Scientist: How does an antibody grip a helix that mixes greasy side chains with both kinds of charge, beside an aromatic strand? That is the problem on this glycosyltransferase family 2 protein from Porphyromonas somerae.

Target: MVKSTNRMNTTKLLSIIIPAYNVAPYIGKCLDSCLNQDIPHEHYEIIVVDDGSKDDTALVVKQYCNEYPNISYHYQETVAHSSLGVLV

Starting Fv: VH: QVQLVQSGAEVKKPGASVKVSCKASGYDFNSYFMQWVRQAPGQGLEWMGEIKPGRVVGEYTENFKDRVTMTRDTSTSTVYMELSSLRSEDTAVYYCAREIVTRNLYAYFDVWGQGTLVTVSS VL: DIQMTQSPSSLSASVGDRVTITCGASENINNKLNWYQQKPGKAPKLLIYGASNLADGVPSRFSGSGSGTDFTLTISSLQPEDFATYYCQNYYGYPRTFGQGTKVEIK

The two are predicted to dock like this:
């Protein structure tokens, strides 16, 4: 019996969603903590949702994305406080 | 040597879609964001958006977010930019470019594709 | 969106001239500015990153300065291969924005 896993097209991954706004000094430590898990990185993802930061938040996160394939970055224009908590 | 090679020129009618490819070589394709920039004839550069490595949701400017889709194929190290509902003002050269983000938080487009001319005419 | 305004839009100069191009940002972008060179029919090429850092392989006659909202690209002694259009680029957040370009032509 052959077992196959499609990492690109399934939703079986654990997703850690991090809302961010002007957190350049702190987001690196937050990402380090999320990466230091007892789970192989290919089994979960970390998604930073940037709510329109005006500091280096985007650059810090994208530097992490360069090193860790399981980290994603999503920028959105500043919106009302009804922000999303989950991304697909 | 790092290279980005784009698909060839296209002629489209208004209302059609175009899908431009950008094939990367010479580096770890999944490690760097890919950017898309267009340039209408005689005009400046306009940033369209980017696609992230891994499981990626593209980021687009307000002008394009309803009409642009960016995808990738890691097996061929290729990104795609598809622009739908084409208009004559979409006539431009479309560039892909690799972005470097350094530990010192510099970010720049260090390698560019050769450009793809898309002509939209009735 | 942060608007980038270059001055002048075009200039004519002779080989050996000192050329100065300015780029103004509509908001403080700290040092988050790059300069690109584009020759006709070619893709842009990075010259300066982070306002003042010379990219690899770029001749030392190019230099950049400024921070905040006011930035300058200088070519200390113009060479024949420097006739091109120059663009500044803001990378402070989103979206990325470019200046409208400065065309440097031979006199």
């Amino acid at each position: 019996m052959v077992k196959s896993t499609n990492r690109m097209n399934t939703t079986k991954l654990l997703s850690i969603i991090i809302p961010a706004y002007n957190v350049a000094p702190y987001i690196g430590k937050c990402l380090d903590s999320c990466l230091n898990q007892d789970i192989p990185h290919e089994h979960y993802e970390i998604i930073v949702v940037d709510d329109g930061s005006k500091d280096d938040t985007a650059l810090v996160v994208k530097q992490y994305c360069n090193e860790y394939p399981n980290i994603s970055y999503h920028y959105q224009e500043t919106v009302a406080h009804s922000s999303l908590g989950v991304l697909v | 040597q790092v290279q980005l090679v784009q698909s060839g020129a296209e002629v489209k009618k208004p209302g059609a879609s175009v899908k431009v490819s950008c094939k990367a070589s010479g580096y770890d394709f999944n490690s760097y964001f890919m950017q898309w920039v267009r340039q209408a004839p005689g005009q400046g550069l306009e940033w369209m958006g980017e696609i992230k490595p891994g499981r990626v949701v593209g980021e687009y400017t307000e002008n394009f977010k309803d009409r642009v889709t960016m995808t990738r194929d890691t097996s061929t190290s290729t990104v795609y930019m598809e622009l739908s509902s084409l208009r004559s003002e979409d006539t431009a050269v479309y560039y892909c470019a690799r972005e470097i983000v350094t530990r010192n938080l510099y970010a720049y487009f260090d390698v560019w594709g050769q450009g793809t001319l898309v002509t939209v005419s009735s | 969106d942060i608007q980038m305004t270059q001055s002048p839009s075009s200039l004519s100069a002779s080989v050996g001239d000192r050329v100065t191009i300015t780029c103004g940002a509509s908001e403080n972008i700290n040092n988050k500015l790059n300069w690109y060179q584009q020759k006709p029919g070619k893709a842009p090429k990075l010259l300066i990153y982070g306002a003042s850092n010379l990219a690899d392989g770029v001749p030392s006659r190019f230099s950049g300065s400024g921070s905040g909202t006011d930035f300058t690209l200088t070519i200390s002694s113009l060479q024949p291969e420097d006739f091109a259009t120059y663009y500044c680029q803001n990378y402070y957040g989103y979206p990325r924005t470019f200046g409208q370009g400065t065309k440097v032509e031979i006199k």

Colleague: Every structure and binding effect here is computed, not measured. Numbering runs sequentially along each chain, and residues without VH or VL are the target's. Initially, VH E50 and VH E99 pair with K62, while CDR-H3 lies along the helix.

Scientist: Is the candidate with VH Y32N, VH F33E, VL Y91F and VL Y94F a stronger binder than the start?

Colleague: No, it's predicted to be far weaker. The original rings touch N66, K62, C65, L59, Y73 and Y75, and VL Y94 hydrogen-bonds to K62. Losing two rings and two hydroxyls may cost too much, but no reliable pose emerges.

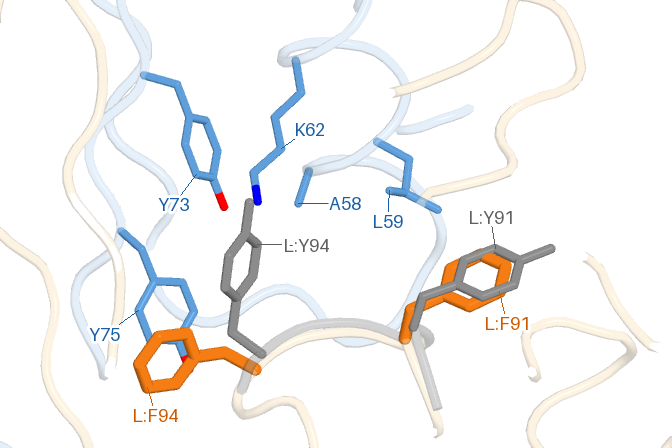
VL Y94F and VL Y91F near L59, K62 and Y75, with old side chains gray, new ones orange and target residues blue. Throughout, dashed lines are the polar contacts of just the one model drawn; the description keeps to bonds found in a majority of the models.

Scientist: What's the verdict on VH F33K with VH T102A?

Colleague: Unfavourable, with far weaker predicted binding. VH T102 only grazes Q63, whereas VH F33 rests on K62 and C65. Lysine there might repel K62, though the placement is uncertain.

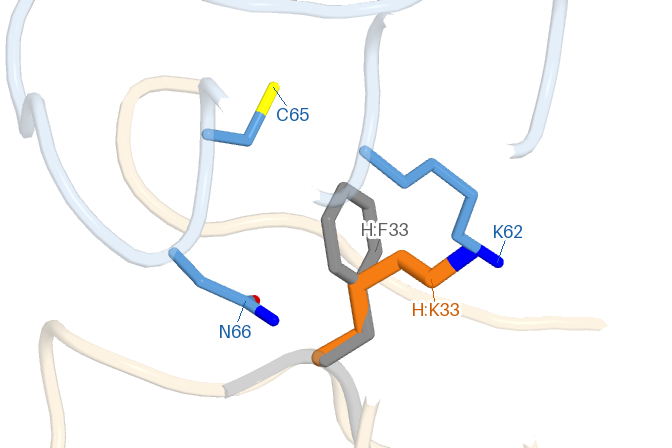
VH F33K overlaid on the earlier pose, near K62, C65 and N66.

Scientist: Do VH V101K and VL Y92R tend to improve or spoil binding?

Colleague: They spoil it badly in the prediction, leaving no dependable pose. VH V101 nestles against L59, K62 and Q63, while VL Y92 bonds to the K54 backbone. Both new cations could land near target lysines.

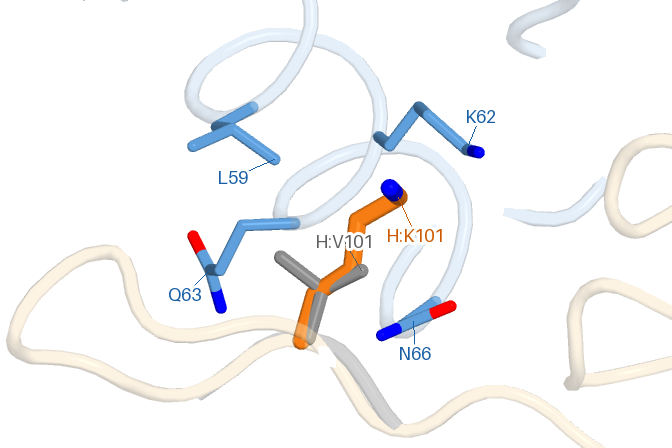
VH V101K overlaid on the earlier pose, near L59, K62 and Q63.

Scientist: Do VH S31D and VH A107Y make a better binder?

Colleague: No, a far worse one, as modelled. The serine merely brushes C65 and N66, and the alanine L59. Added charge or bulk may not fit, but those faint contacts don't explain the unsettled pose.

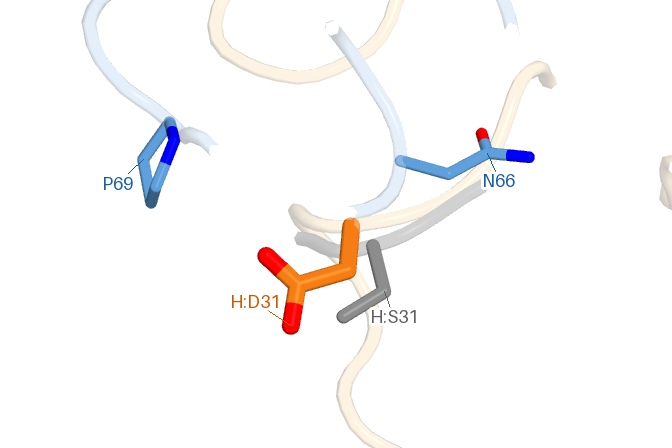
VH S31D overlaid on the earlier pose, near N66 and P69.

Scientist: Is the candidate with VH F33L and VH G54Y stronger?

Colleague: No, it's predicted to be much weaker, with no trustworthy pose. Leucine removes the flat ring against K62 and C65. The glycine makes no lasting contact, but CDR-H2 may need its flexibility.

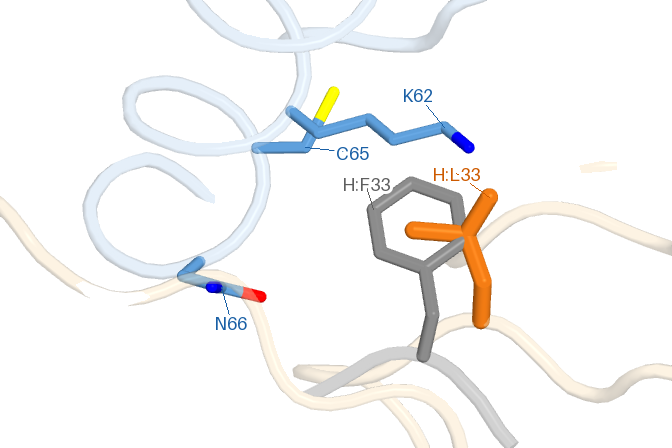
VH F33L near K62, C65 and N66.

Scientist: What's the verdict on VH K52H, VH R103G, VL Y92S and VL Y94R?

Colleague: Favourable: predicted binding improves, so this becomes the running best. The pose shifts. VH H52 leaves Y73 to hydrogen-bond with N66 and the C65 backbone, and VH R55 gains a salt bridge to E45. VL R94 still lies on Y73 and Y75, although its charge sits near K62. These gains apparently outweigh losing the VH R103 bridge to E67 and the VL Y92 bond to K54, but no single mutation can take the credit.

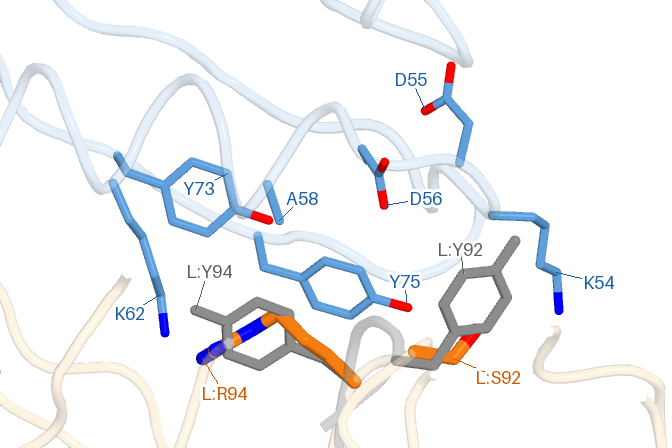
VL Y94R and VL Y92S near K54, D55, K62, Y73 and Y75.

Scientist: Do VH S31R and VH G103K improve or spoil binding?

Colleague: They're predicted to improve it, and both carry forward. Both old residues hardly reach the target. Now VH R31 packs on N66 and P69, with hydrogen bonds to N66 and the E67 backbone, while VH K103 restores a bridge to E67. Long cations plausibly suit this acidic helix end, though the shifted pose loses the E45 bridge.

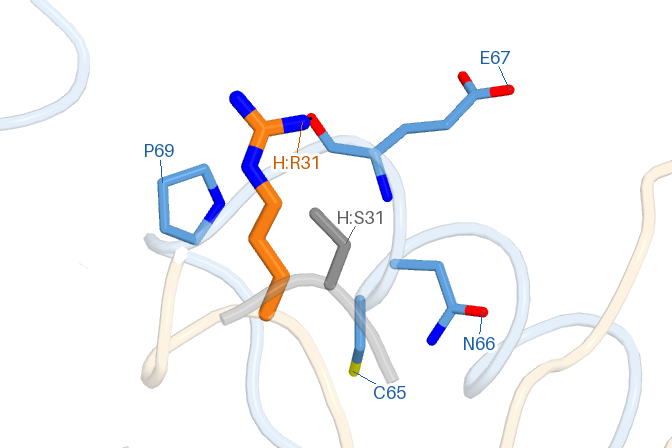
VH S31R near N66, E67 and P69.

Scientist: Do VH E99Q, VH V101R, VL K32I and VL Y91H make a better binder?

Colleague: No, a far worse one is expected, with no clear pose. They remove the VH E99 bridge to K62 and the VL K32 bridge to D56, and put polar groups beside L59. Any of these could hurt.

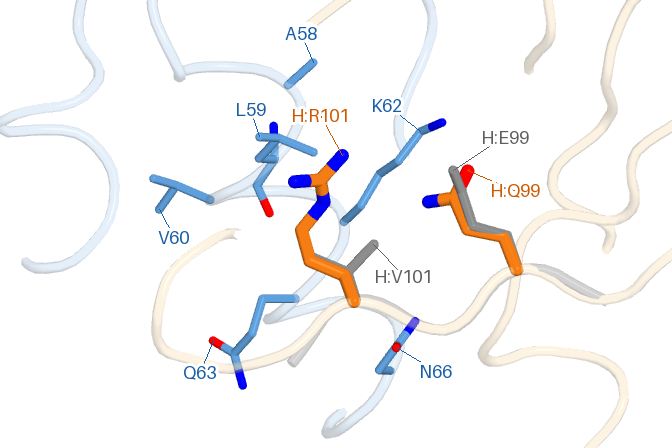
VH V101R and VH E99Q overlaid on the earlier pose, near L59, K62 and Q63.

Scientist: Is the candidate with VH R31L and VH F33I stronger than the running best?

Colleague: No, far weaker by prediction, and its position is unresolved. Leucine cannot make arginine's side-chain hydrogen bonds at the helix end, and isoleucine may fit K62 and Y73 less well than a ring.

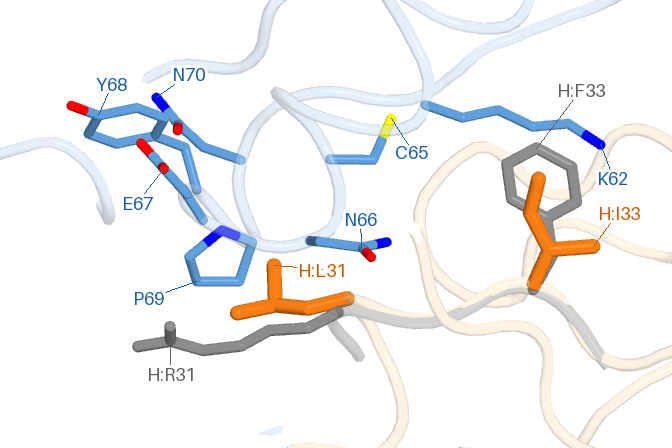
VH R31L and VH F33I overlaid on the earlier pose, near K62, N66 and P69.

Scientist: What's the verdict on VH P53K with VL P95S?

Colleague: Favourable: computed binding improves, giving a new running best. Neither proline has a lasting target contact, nor does the new serine. VH K53, however, packs on S72 and bonds to the P69 and I71 backbones, whose carbonyls suit an amine. The VH R55 bridge to E45 also returns. Lysine looks the likelier contributor, though it isn't isolated.

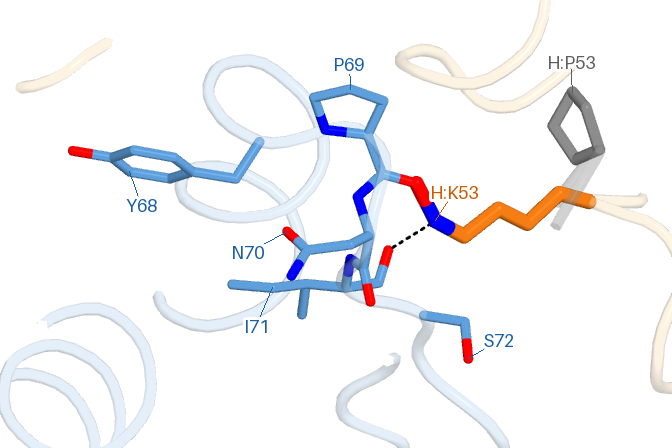
VH P53K near P69, I71 and S72.

Scientist: Do VH K53H and VL R94F improve or spoil binding?

Colleague: They tend to spoil it in the model. Histidine rests on P69 without lysine's backbone bonds, perhaps for lack of reach. Phenylalanine still touches Y75 but loses arginine's hydrogen bond to it and its packing on A58.

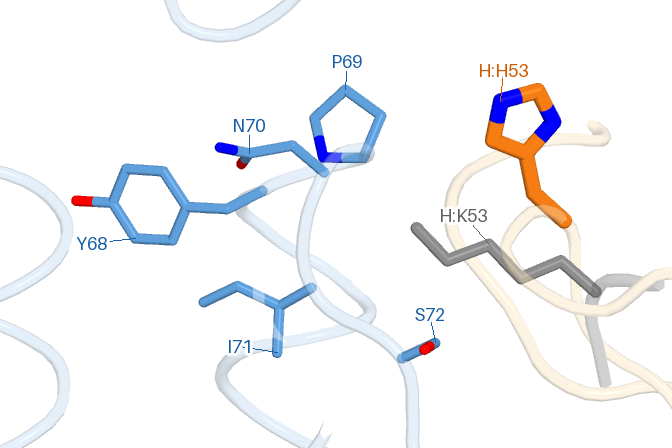
VH K53H near P69, I71 and S72.

Scientist: Do VH R55H and VH L105S make a better binder?

Colleague: No, a worse one, as predicted. Histidine, shorter and mostly neutral, drops the E45 bridge. Serine gives up leucine's packing on V60 and Q63 and only skims L59.

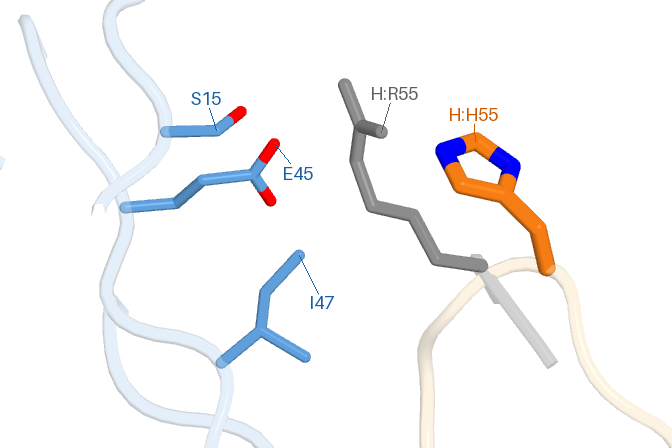
VH R55H near S15, E45 and I47.

Scientist: Is the candidate with VH K103Y and VL R96E stronger?

Colleague: No, it's predicted to be far weaker. Tyrosine trades the E67 bridge for a backbone bond to Q63. Glutamate removes a positive charge near K62, which sounds helpful, yet finds no partner, and VL R94 loses its bond to Y75.

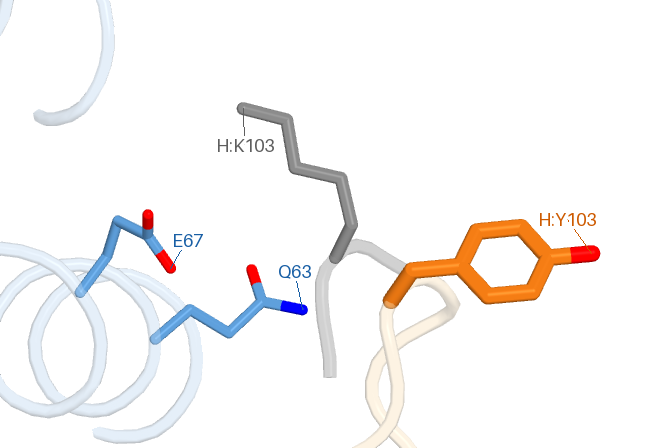
VH K103Y near Q63 and E67.

Scientist: What's the verdict on VH V101L with VH K103G?

Colleague: Unfavourable, with weaker modelled binding. Leucine keeps valine's packing but loses the backbone bond to N66. Glycine gives up E67, and VH R31 pairs with that acid instead, apparently at the expense of its own N66 bonds.

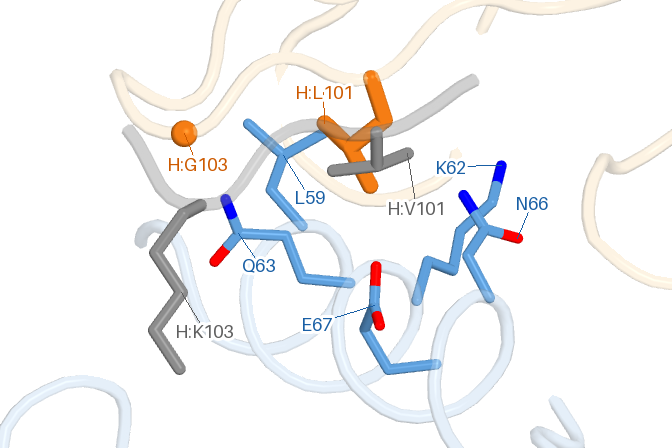
VH V101L and VH K103G near L59, Q63, N66 and E67.

Scientist: Do VH V101T and VH L105Y improve or spoil binding?

Colleague: They're expected to spoil it. Threonine keeps valine's contacts and tyrosine adds L59 to leucine's, so the local contacts don't explain it. The E45 bridge disappears, and a hydroxyl beside L59 may be unwelcome.

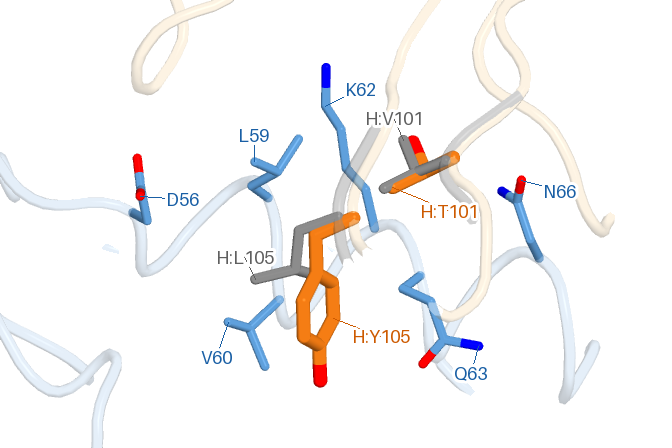
VH V101T and VH L105Y near L59, V60 and Q63.

Scientist: Do VH N30D, VH F33Y, VH L105Y and VL R94E make a better binder?

Colleague: No, a much worse one in the prediction. VH D30 just brushes P69, VH Y33 adds a bond to the Y73 backbone, VH Y105 adds L59, and VL E94 bridges to K62. But VL R94's bond to Y75 and packing on A58 go, as does the E45 bridge. A third acid around K62 may be surplus.

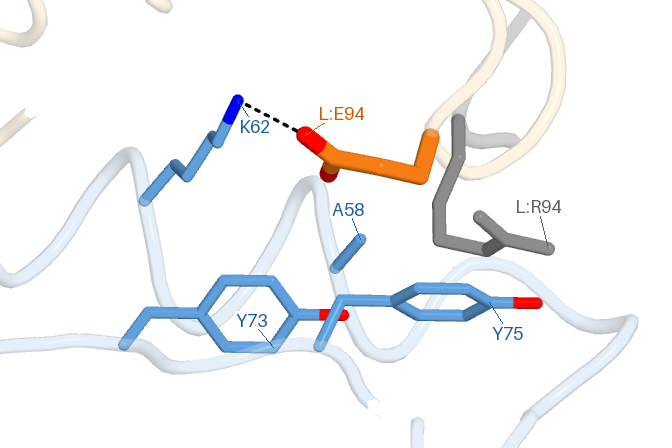
VL R94E near A58, K62, Y73 and Y75.

Scientist: Is the candidate with VH E50K and VH K53Q stronger?

Colleague: No, it's predicted to be far weaker, and it docks differently. VH K50 pairs with E67 instead of K62, while VH Q53 leaves the P69 and I71 backbones and grazes V60, Q63 and Y64. Reversing the charge facing K62 probably helps dislodge it.

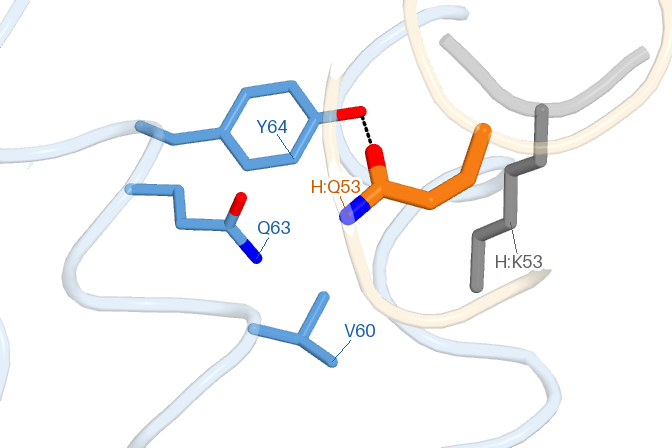
VH K53Q near V60, Q63 and Y64, with the old binder overlaid on the new pose.

Scientist: What's the verdict on VH R31W, VH E59M, VH I100N and VL K32G?

Colleague: Unfavourable, with far weaker computed binding. Tryptophan packs at the helix end but loses the N66 hydrogen bonds, and glycine abandons D56 and L59. Those losses probably matter most, since VH M59 still touches Y75 and VH N100 remains marginal.

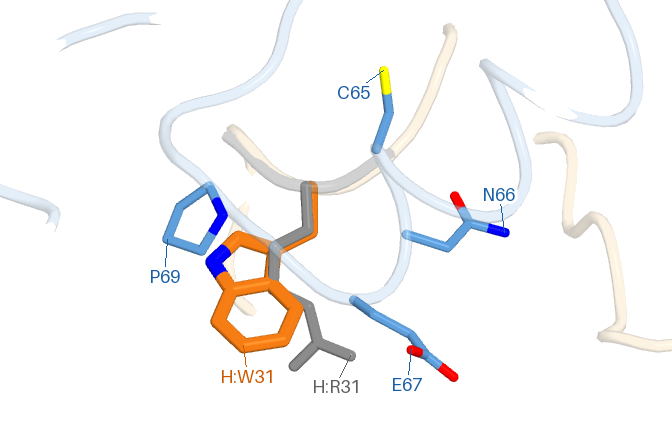
VH R31W near N66, E67 and P69.

Scientist: Which design is best overall?

Colleague: The one carrying VH S31R, VH K52H, VH P53K, VH R103K, VL Y92S, VL Y94R and VL P95S. It has a confidently modelled interface and is predicted to bind far better than the start.

Final Fv: VH: QVQLVQSGAEVKKPGASVKVSCKASGYDFNRYFMQWVRQAPGQGLEWMGEIHKGRVVGEYTENFKDRVTMTRDTSTSTVYMELSSLRSEDTAVYYCAREIVTKNLYAYFDVWGQGTLVTVSS VL: DIQMTQSPSSLSASVGDRVTITCGASENINNKLNWYQQKPGKAPKLLIYGASNLADGVPSRFSGSGSGTDFTLTISSLQPEDFATYYCQNYSGRSRTFGQGTKVEIK

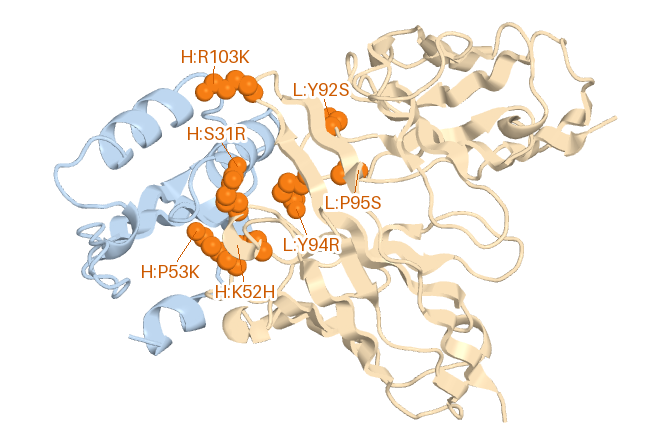
The final complex, with the target pale blue, the binder pale orange and side chains that differ from the start as orange spheres.

Scientist: So what does this target want?

Colleague: The predictions favour acids at VH 50 and VH 99 around K62, with phenylalanine at VH 33 against K62 and Y73. Along the helix, they favour valine at VH 101, leucine at VH 105 and tyrosine at VL 91, covering L59, V60 and Q63.

Around that core they favour long cations: VH R31 at N66, VH K53 at the P69 and I71 backbones, VH R55 at E45, VH K103 at E67, VL K32 at D56 and VL R94 at Y75. They argue against charge at VH 33 or VH 101, reversing VH E50, and swapping those outer cations for rings or short side chains. Since the mutations all come in groups, each preference remains an inference.